The binder covers an exposed β-strand and the neighboring helices of its target, a DUF6848 domain-containing protein from Eubacteriales. It is a 77-residue minibinder with two helices and two strands, the first of which pairs with that target strand. All structures and binding effects here are computed, not measured.

Target sequence: MEENRDNSTPKAAADAALTEEQRIKAKYSGEKVYKIAMTLHPDDETEVPVRYFFKRPGNPSYNRYVKTASKDMTGALKTFMFDAVIEESKAQLESDLEEYPALAISVGEKLLSMMGFTDLSNLKKL

Starting binder: DEDLKKLLIAILYLQFLKNFAKYLAKITKRYIEMDVQVFDKDGNVVKEEKDNMPLLDKEIFEKVEKAADKFMEKLKQ

Backbone model:
């Protein structure tokens, strides 16, 4: 009879990531949630894992993005992202955007696409 | 119509930024491995997309923004 089948070391980082995801799913149950997980490679020897969670904001947030993006794309995307980010991810997102402002383009574009805001059916006059 | 014009300009601006950034990623070797997952209301993964994207430091990004702004000035004429 097998008595000790669990050989689960090292698992601390994986357990922490799973626990966070499970807490977010539970807290935001009944809502669609968008997880962006990244590994940043700022040089040949460094890997930095980062995660953010978002909810789809209402159409007024997208309409503001449309009205402002032609004048300031980075600012418009940042505003949209902070309308969408969940409370638990907000501080990390703020910090990362100060160091890497280009993340507004990378993450913001992906959110617009994955949330379906780039469909023609979302073209509405304000 | 003015709202449609703004949307078209925003699409072109973002496409320019993305294409330029992708080109730079091929030559700078500083990048992001990105995995995007969508969870439905019950917590099930219903969509996933993986992508590699450029990681631009602040100084390089400012230069990219200046180039994009000049391009967009001509489109607004």
């Amino acid at each position: 009879m097998e008595e000790n089948r669990d050989n689960s070391t090292p698992k601390a980082a994986a357990d922490a990531a799973l626990t966070e995801e499970q807490r977010i799913k539970a807290k935001y149950s009944g809502e669609k949630v968008y997880k962006i997980a990244m590994t940043l490679h700022p040089d040949d020897e460094t890997e930095v894992p980062v995660r953010y969670f978002f909810k789809r904001p209402g159409n007024p947030s997208y309409n503001r993005y449309v009205k402002t993006a032609s004048k300031d794309m980075t600012g418009a995307l940042k505003t949209f992202m902070f309308d969408a980010v969940i409370e638990e991810s907000k501080a990390q997102l703020e910090s990362d955007l100060e160091e890497y402002p280009a993340l507004a383009i990378s993450v913001g574009e992906k959110l617009l696409s994955m949330m379906g805001f780039t469909d023609l059916s979302n073209l509405k006059k304000l | 119509d003015e709202d449609l014009k703004k949307l078209l300009i925003a699409i072109l601006y973002l496409q320019f930024l993305k294409n330029f950034a992708k080109y730079l990623a091929k030559i700078t070797k500083r990048y992001i491995e990105m995995d995007v997952q969508v969870f439905d209301k019950d917590g099930n993964v219903v969509k996933e997309e993986k992508d590699n994207m450029p990681l631009l430091d602040k100084e390089i990004f400012e230069k990219v923004e200046k180039a994009a702004d000049k391009f967009m000035e001509k489109l607004k004429q």

The starting binder is the first lead, and replacements carry forward only when a design becomes the new lead. Replaced residues always belong to the binder.

What do Lys41→Tyr and Leu55→Val do to the interaction? Both sit in loops: Lys41 makes a backbone hydrogen bond with target Gly30, and Leu55 rests against target Pro42 and Tyr100.

Result: They loosen the predicted interaction greatly. The binder shifts, Tyr41 moves to target Lys32 and Val33, and Val55 finds no steady partner. Losing both original loop anchors is a likely cause.

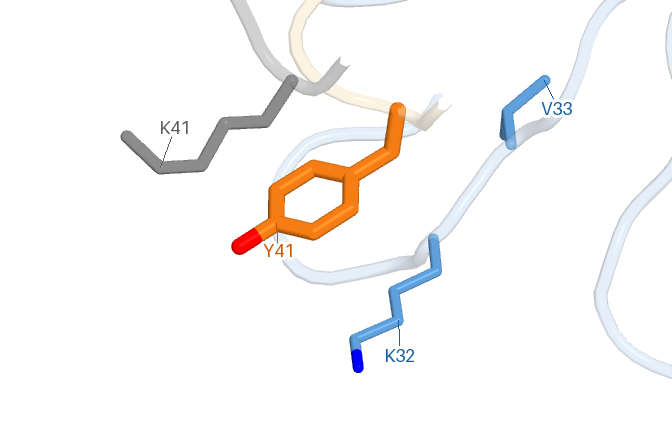
Lys41→Tyr near target Lys32 and Val33 (blue), with the old side chain (gray) overlaid on the pose of the new one (orange). Throughout, dashed lines are the polar contacts of just the one model drawn; only those that persist from model to model count as bonds in the text.

Would a design with Arg30→Ser, Lys41→Glu and Phe61→Glu outcompete the current lead? Arg30 touches target Pro42, Lys41 holds target Gly30, and Phe61, in the second helix, nestles among target Thr74, Pro101, Ala102 and Ile105.

Result: No, it is predicted to lose badly. Glu61 hydrogen-bonds to target Thr74 but leaves Ala102 and Ile105, and position 41 loses its backbone bond. A charge probably suits the largely nonpolar patch poorly.

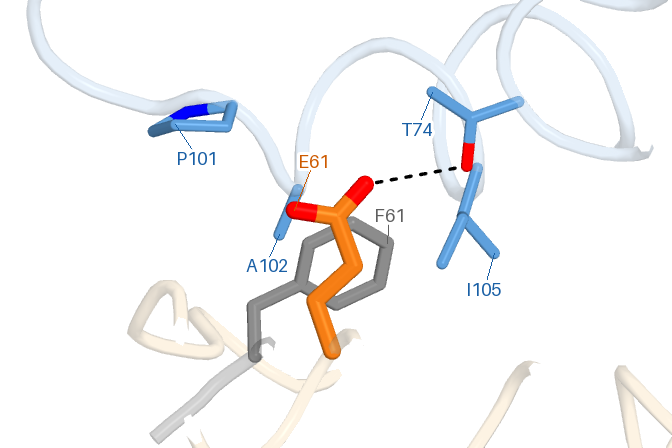
Phe61→Glu beside target Thr74, Pro101, Ala102 and Ile105.

Do Ala10→Ser and Lys41→Ile give better affinity than the current lead has? Ala10, in the first helix, grazes target Tyr65, Ala69 and Met73, while Lys41 bonds to target Gly30.

Result: No, predicted affinity is much poorer. Ser10 remains peripheral, but Ile41 lacks the backbone bond, perhaps because a β-branched residue fits this loop awkwardly.

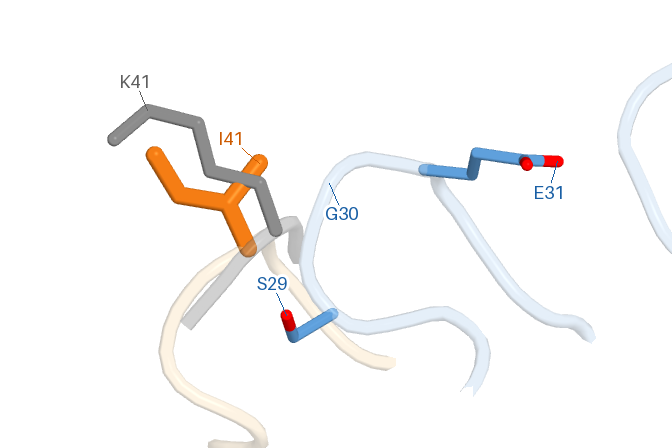
Lys41→Ile near target Ser29, Gly30 and Glu31.

How do Asp35→Glu and Lys41→Glu affect the interaction? The original residues bond through their backbones to target Ala37 and Gly30, respectively.

Result: The modelled interaction holds about steady. Both bonds survive, suggesting that the backbone matters more here than the charge at position 41.

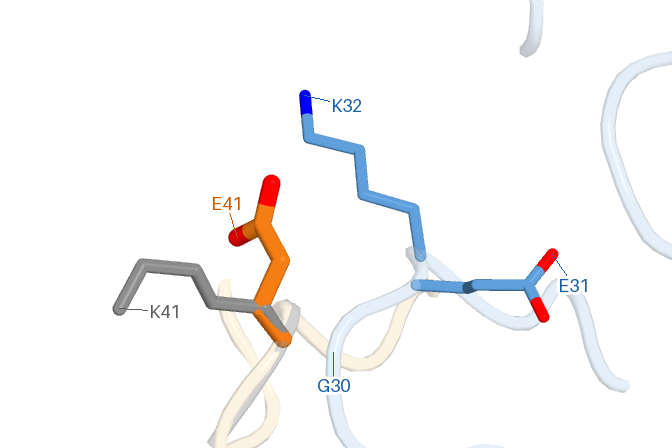
Lys41→Glu near target Gly30, Glu31 and Lys32.

Would Glu33→Tyr with Met34→Ile, both in the first strand, outcompete the current lead? Glu33 hydrogen-bonds to target Thr39 and His41, and Met34 reaches target Ile36, Met38, Ser106 and Lys110.

Result: No, it is expected to lose heavily. Tyr33 pairs with target His41 instead of Thr39, and Ile34 touches only target Met38 and Leu40. The strand appears to slip out of register.

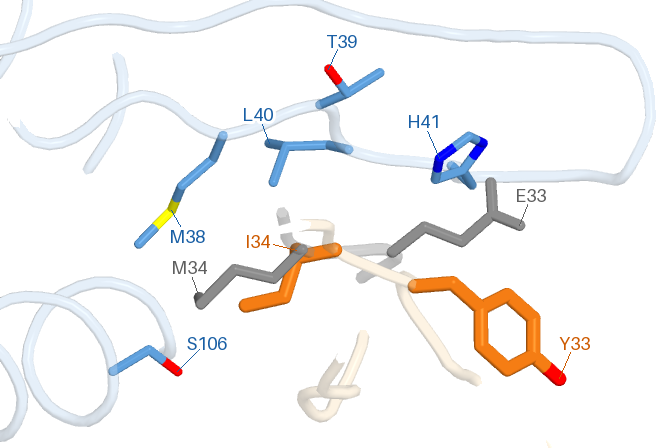
Glu33→Tyr and Met34→Ile near target Met38, Leu40 and His41, with the old binder overlaid.

Do Ile9→Tyr and Phe61→His improve affinity? Ile9 lies against target Ser70, and Phe61 against target Thr74, Pro101, Ala102 and Ile105.

Result: Yes, predicted affinity is better, and this becomes the current lead. Tyr9 only skims target Ser70, whereas His61 hydrogen-bonds to target Thr74 and retains the other three contacts. Unlike glutamate, its ring may add polarity without sacrificing packing, though neither replacement is tested alone.

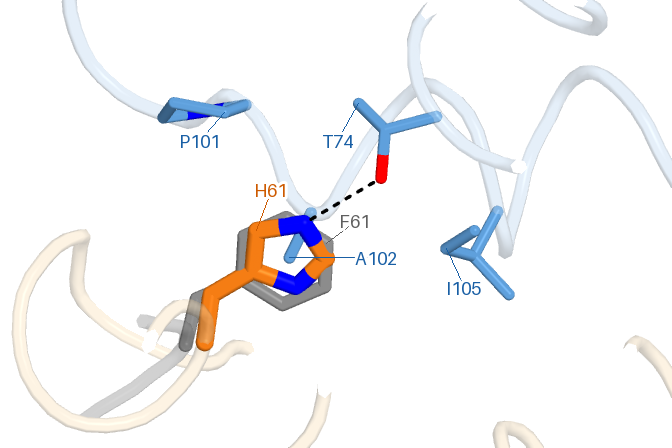
Phe61→His beside target Thr74, Pro101, Ala102 and Ile105.

What do Lys18→Arg, Glu49→Asp and Leu56→Phe do to the interaction? Helix residue Lys18 and strand residue Glu49 form salt bridges with target Glu109 and Lys110, respectively; loop residue Leu56 touches target Ala102.

Result: They loosen it sharply in the prediction. Both bridges persist, but Arg18 approaches the positive target Lys110, and Phe56 hardly reaches target Ala102. Repulsion and poorer packing may both contribute.

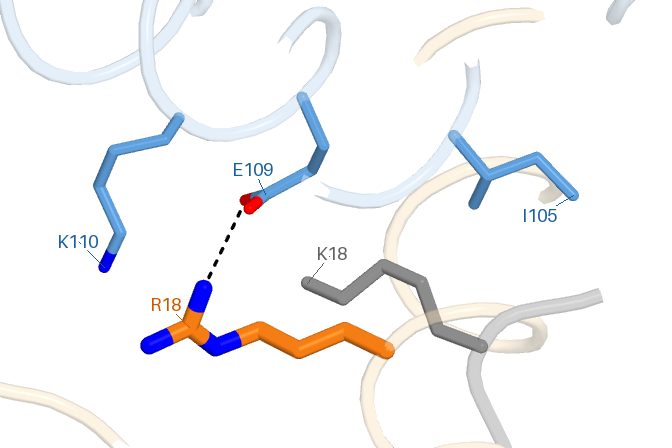
Lys18→Arg near target Ile105, Glu109 and Lys110.

Would Lys29→Thr with Glu33→Ser outcompete the current lead? Loop residue Lys29 forms a salt bridge with target Asp44, and Glu33 bonds to target Thr39 and His41.

Result: Plausibly not; the models look evenly matched. The bridge and the bond to target His41 disappear, but Ser33 keeps its backbone pairing, so those side-chain contacts seem dispensable.

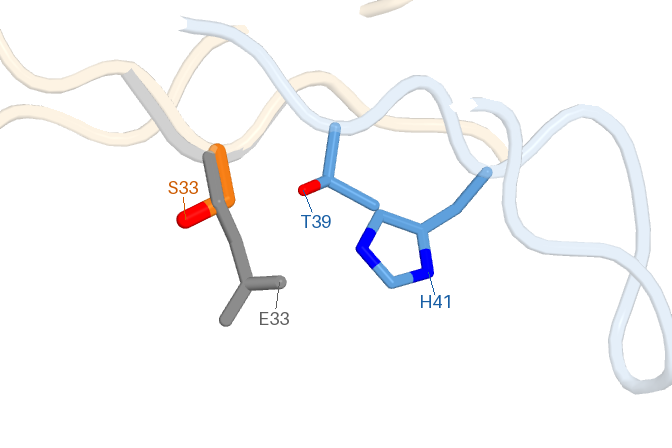
Glu33→Ser near target Thr39 and His41.

Do Glu33→Lys, Lys41→Arg and Leu55→Val give better affinity? Glu33 and Lys41 pair with the target backbone at Thr39 and Gly30, while Leu55 covers target Leu40, Pro42 and Tyr100.

Result: No, computed affinity is far poorer. The binder moves, both pairings break, and Arg41 bonds to target Ser29 instead. Val55 again loses contact, plausibly because it is too short.

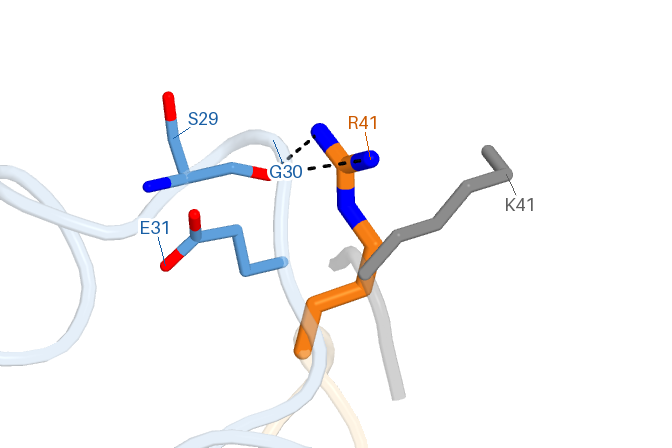
Lys41→Arg near target Ser29, Gly30 and Glu31.

How do Phe39→Tyr and Lys76→Ile change the interaction? Phe39, in the first strand, sits among target Glu21, Lys25, Val33 and Lys35; Lys76, in the second helix, brushes target Ser70.

Result: The predicted interaction loosens. Tyr39 adds a hydrogen bond to target Glu21, but Ile76 has no steady contact and binder Tyr13 leaves target Ala69 and Ser70. These losses may outweigh the new bond.

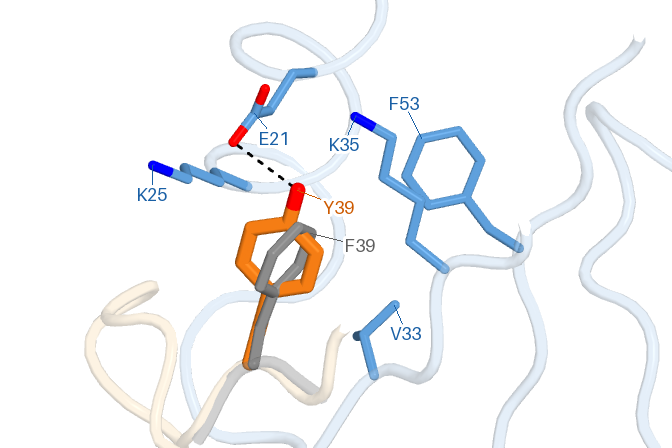
Phe39→Tyr among target Glu21, Lys25, Val33 and Lys35.

Would a design with Leu7→Ala, Tyr13→Arg and Met34→Ser beat the current lead? Leu7 touches target Val66, Leu123 and Leu126; Tyr13 covers target Ala69, Ser70 and Met73; Met34 lies between the target's strand and helix.

Result: No, it is predicted to lose. The binder repositions, Ala7 makes only glancing contacts, and Ser34 reaches just target Leu40. A bond from Arg13 to target Ala69 probably cannot repay the lost hydrophobic packing.

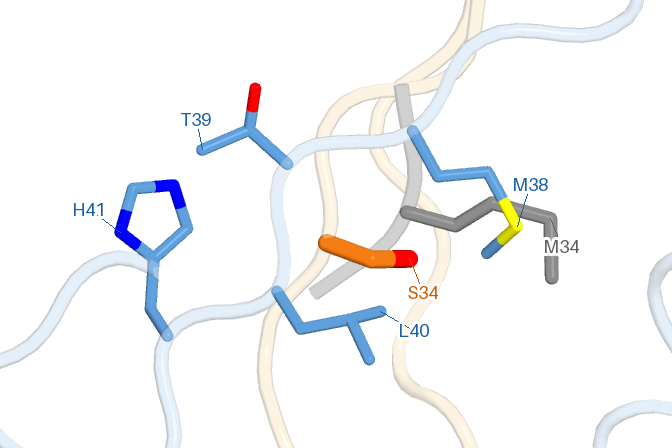
Met34→Ser near target Met38 and Leu40, with the old binder overlaid.

Do Leu7→Arg and Val38→Lys improve affinity? Leu7 meets target Val66, Leu123 and Leu126, and strand residue Val38 meets target Lys32 and Tyr34.

Result: No, predicted affinity is poorer. Arg7 preserves its contacts and bonds to target Leu123, but Lys38 sits near target Lys32, where like charges may repel.

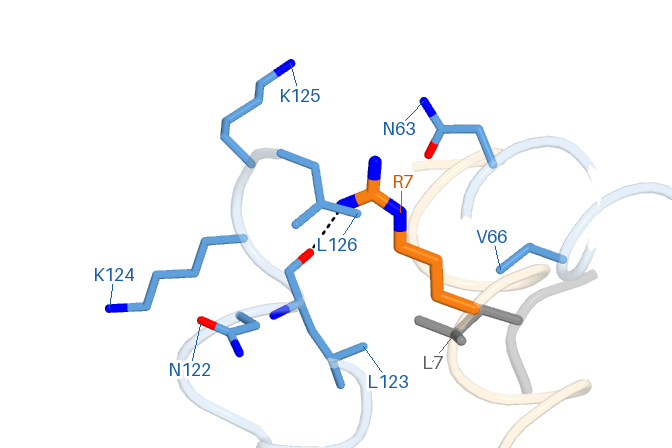
Leu7→Arg near target Val66, Leu123 and Leu126.

What do Leu7→Arg, Tyr31→Phe and Leu55→Glu do to the interaction? Leu7 touches target Val66, Leu123 and Leu126, strand residue Tyr31 bonds to target His41, and Leu55 covers target Leu40, Pro42 and Tyr100.

Result: They loosen the modelled interaction. Arg7 stays engaged, but Phe31 loses contact and Glu55 leaves its patch, which probably prefers a nonpolar partner.

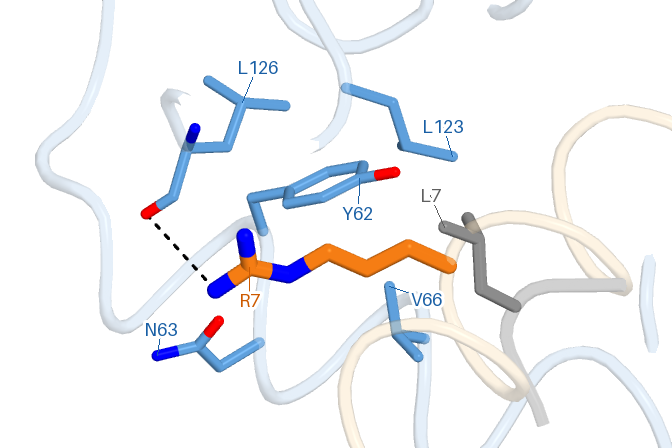
Leu7→Arg near target Tyr62, Val66, Leu123 and Leu126.

Would a design with Ala10→Gln, Leu14→Tyr and Val36→Tyr outcompete the current lead? Ala10 grazes the target around Ala69, Leu14 touches target Met73 and Glu109, and strand residue Val36 faces target Ile36, Lys110 and Met114.

Result: No, it is expected to lose by a wide margin. Both tyrosines retain the old contacts, yet binder Lys6, Leu7 and Tyr13 each lose a partner. The added bulk may displace the first helix.

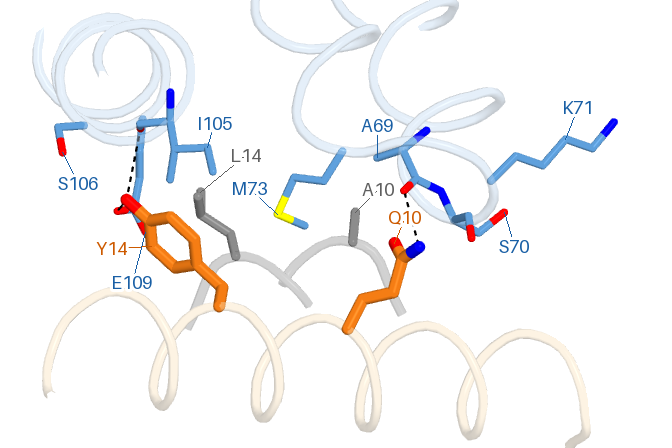
Ala10→Gln and Leu14→Tyr near target Ala69, Met73, Ile105 and Glu109.

Do Lys6→Asn, Asp35→Ile and Val36→Ala give better affinity? Lys6, in the first helix, touches target Lys67, Asp35 pairs with target Ala37, and Val36 meets target Ile36, Lys110 and Met114.

Result: Yes, predicted affinity improves, and all three enter the current lead. Asn6 touches target Val66, Ile35 keeps the pairing, and Ala36 still reaches target Lys110 and Met114. Isoleucine's preference for strands may help, but the contacts offer no clear explanation.

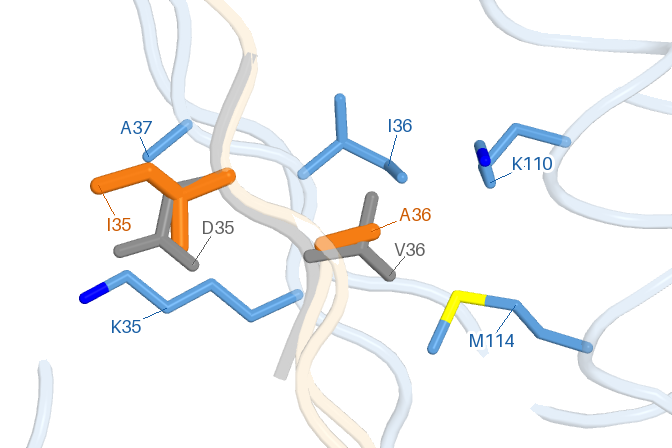
Asp35→Ile and Val36→Ala near target Ile36, Ala37, Lys110 and Met114.

How do Tyr31→Trp and Met53→Glu affect the interaction? Tyr31 bonds to and leans on target His41, and Met53, in the second strand, touches target Ser106.

Result: They tighten the predicted interaction, making this the current lead. Trp31 keeps the backbone pairing and Glu53 keeps its contact, while binder Ile32 and Leu55 gain target Leu103 and His41, respectively. The region may settle more snugly, though neither replacement can take sole credit.

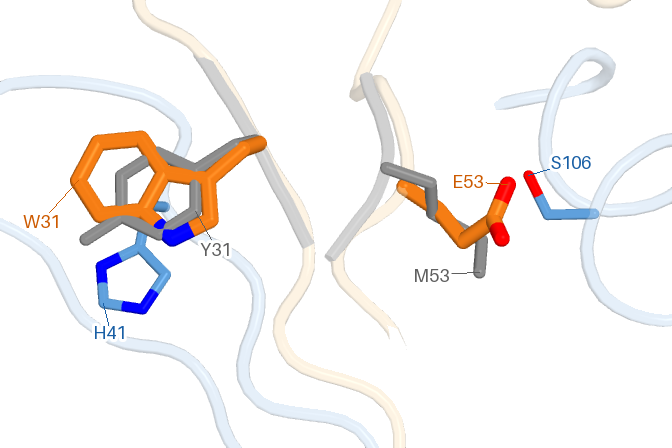
Tyr31→Trp and Met53→Glu near target His41 and Ser106.

Would a design with Arg30→Phe, Ile32→Ser and Met34→Trp outcompete the current lead? Arg30 bonds to target Pro42, Ile32 meets target Met38, Leu40 and Leu103, and Met34 meets target Ile36, Met38, Ser106, Val107 and Lys110.

Result: No, it is predicted to fall far behind. Phe30 loses the bond, Ser32 keeps only target Leu40, and Trp34 only target Met38 and Lys110. Serine seems too small for this groove and tryptophan too bulky.

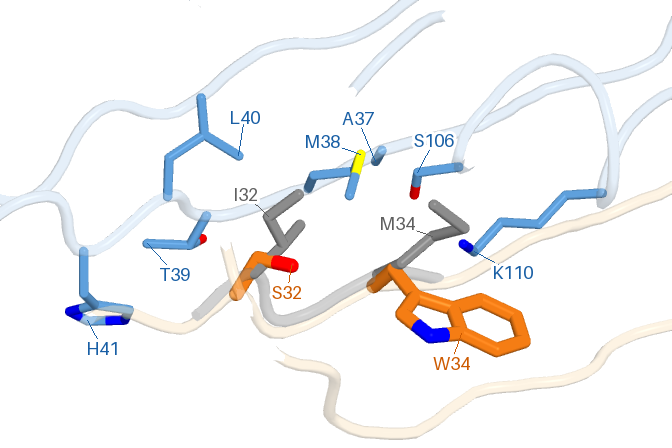
Ile32→Ser and Met34→Trp near target Met38, Leu40 and Lys110.

The best design overall carries Lys6→Asn, Ile9→Tyr, Tyr31→Trp, Asp35→Ile, Val36→Ala, Met53→Glu and Phe61→His. It is predicted to bind far better than the start, with a confidently modelled interface.

Final binder: DEDLKNLLYAILYLQFLKNFAKYLAKITKRWIEMIAQVFDKDGNVVKEEKDNEPLLDKEIHEKVEKAADKFMEKLKQ

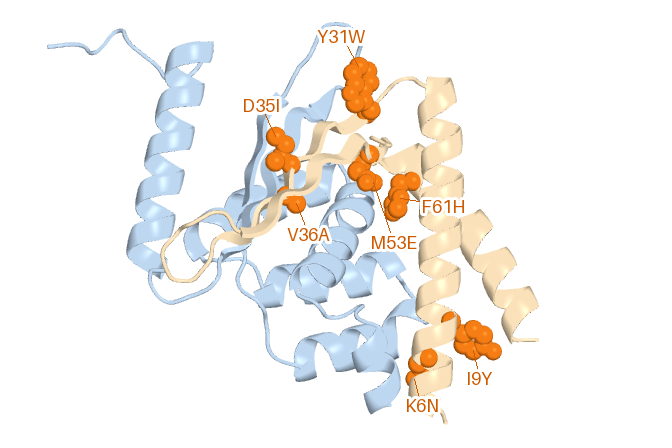
The final complex, with the target pale blue, the binder pale orange and the replaced side chains as orange spheres.

What does this target want from a binder? The predictions favor backbone pairing from binder positions 31 to 41, spanning target His41 to Gly30. Along that stretch they favor tryptophan at 31, hydrophobic Ile32, flexible Met34, a small residue at 36 and Phe39. Elsewhere on the binder, they favor Leu55 against target Pro42 and Tyr100, a polar ring at 61 beside target Thr74, first-helix packing on target Val66 and Met73, and salt bridges to target Glu109 and Lys110.

Because replacements always come in groups, individual preferences remain inferences. With that caution, the predictions argue against shortening or charging binder Leu55, replacing Met34, crowding the first helix, placing positive charges near target Lys32 or Lys110, and breaking the backbone bond to target Gly30.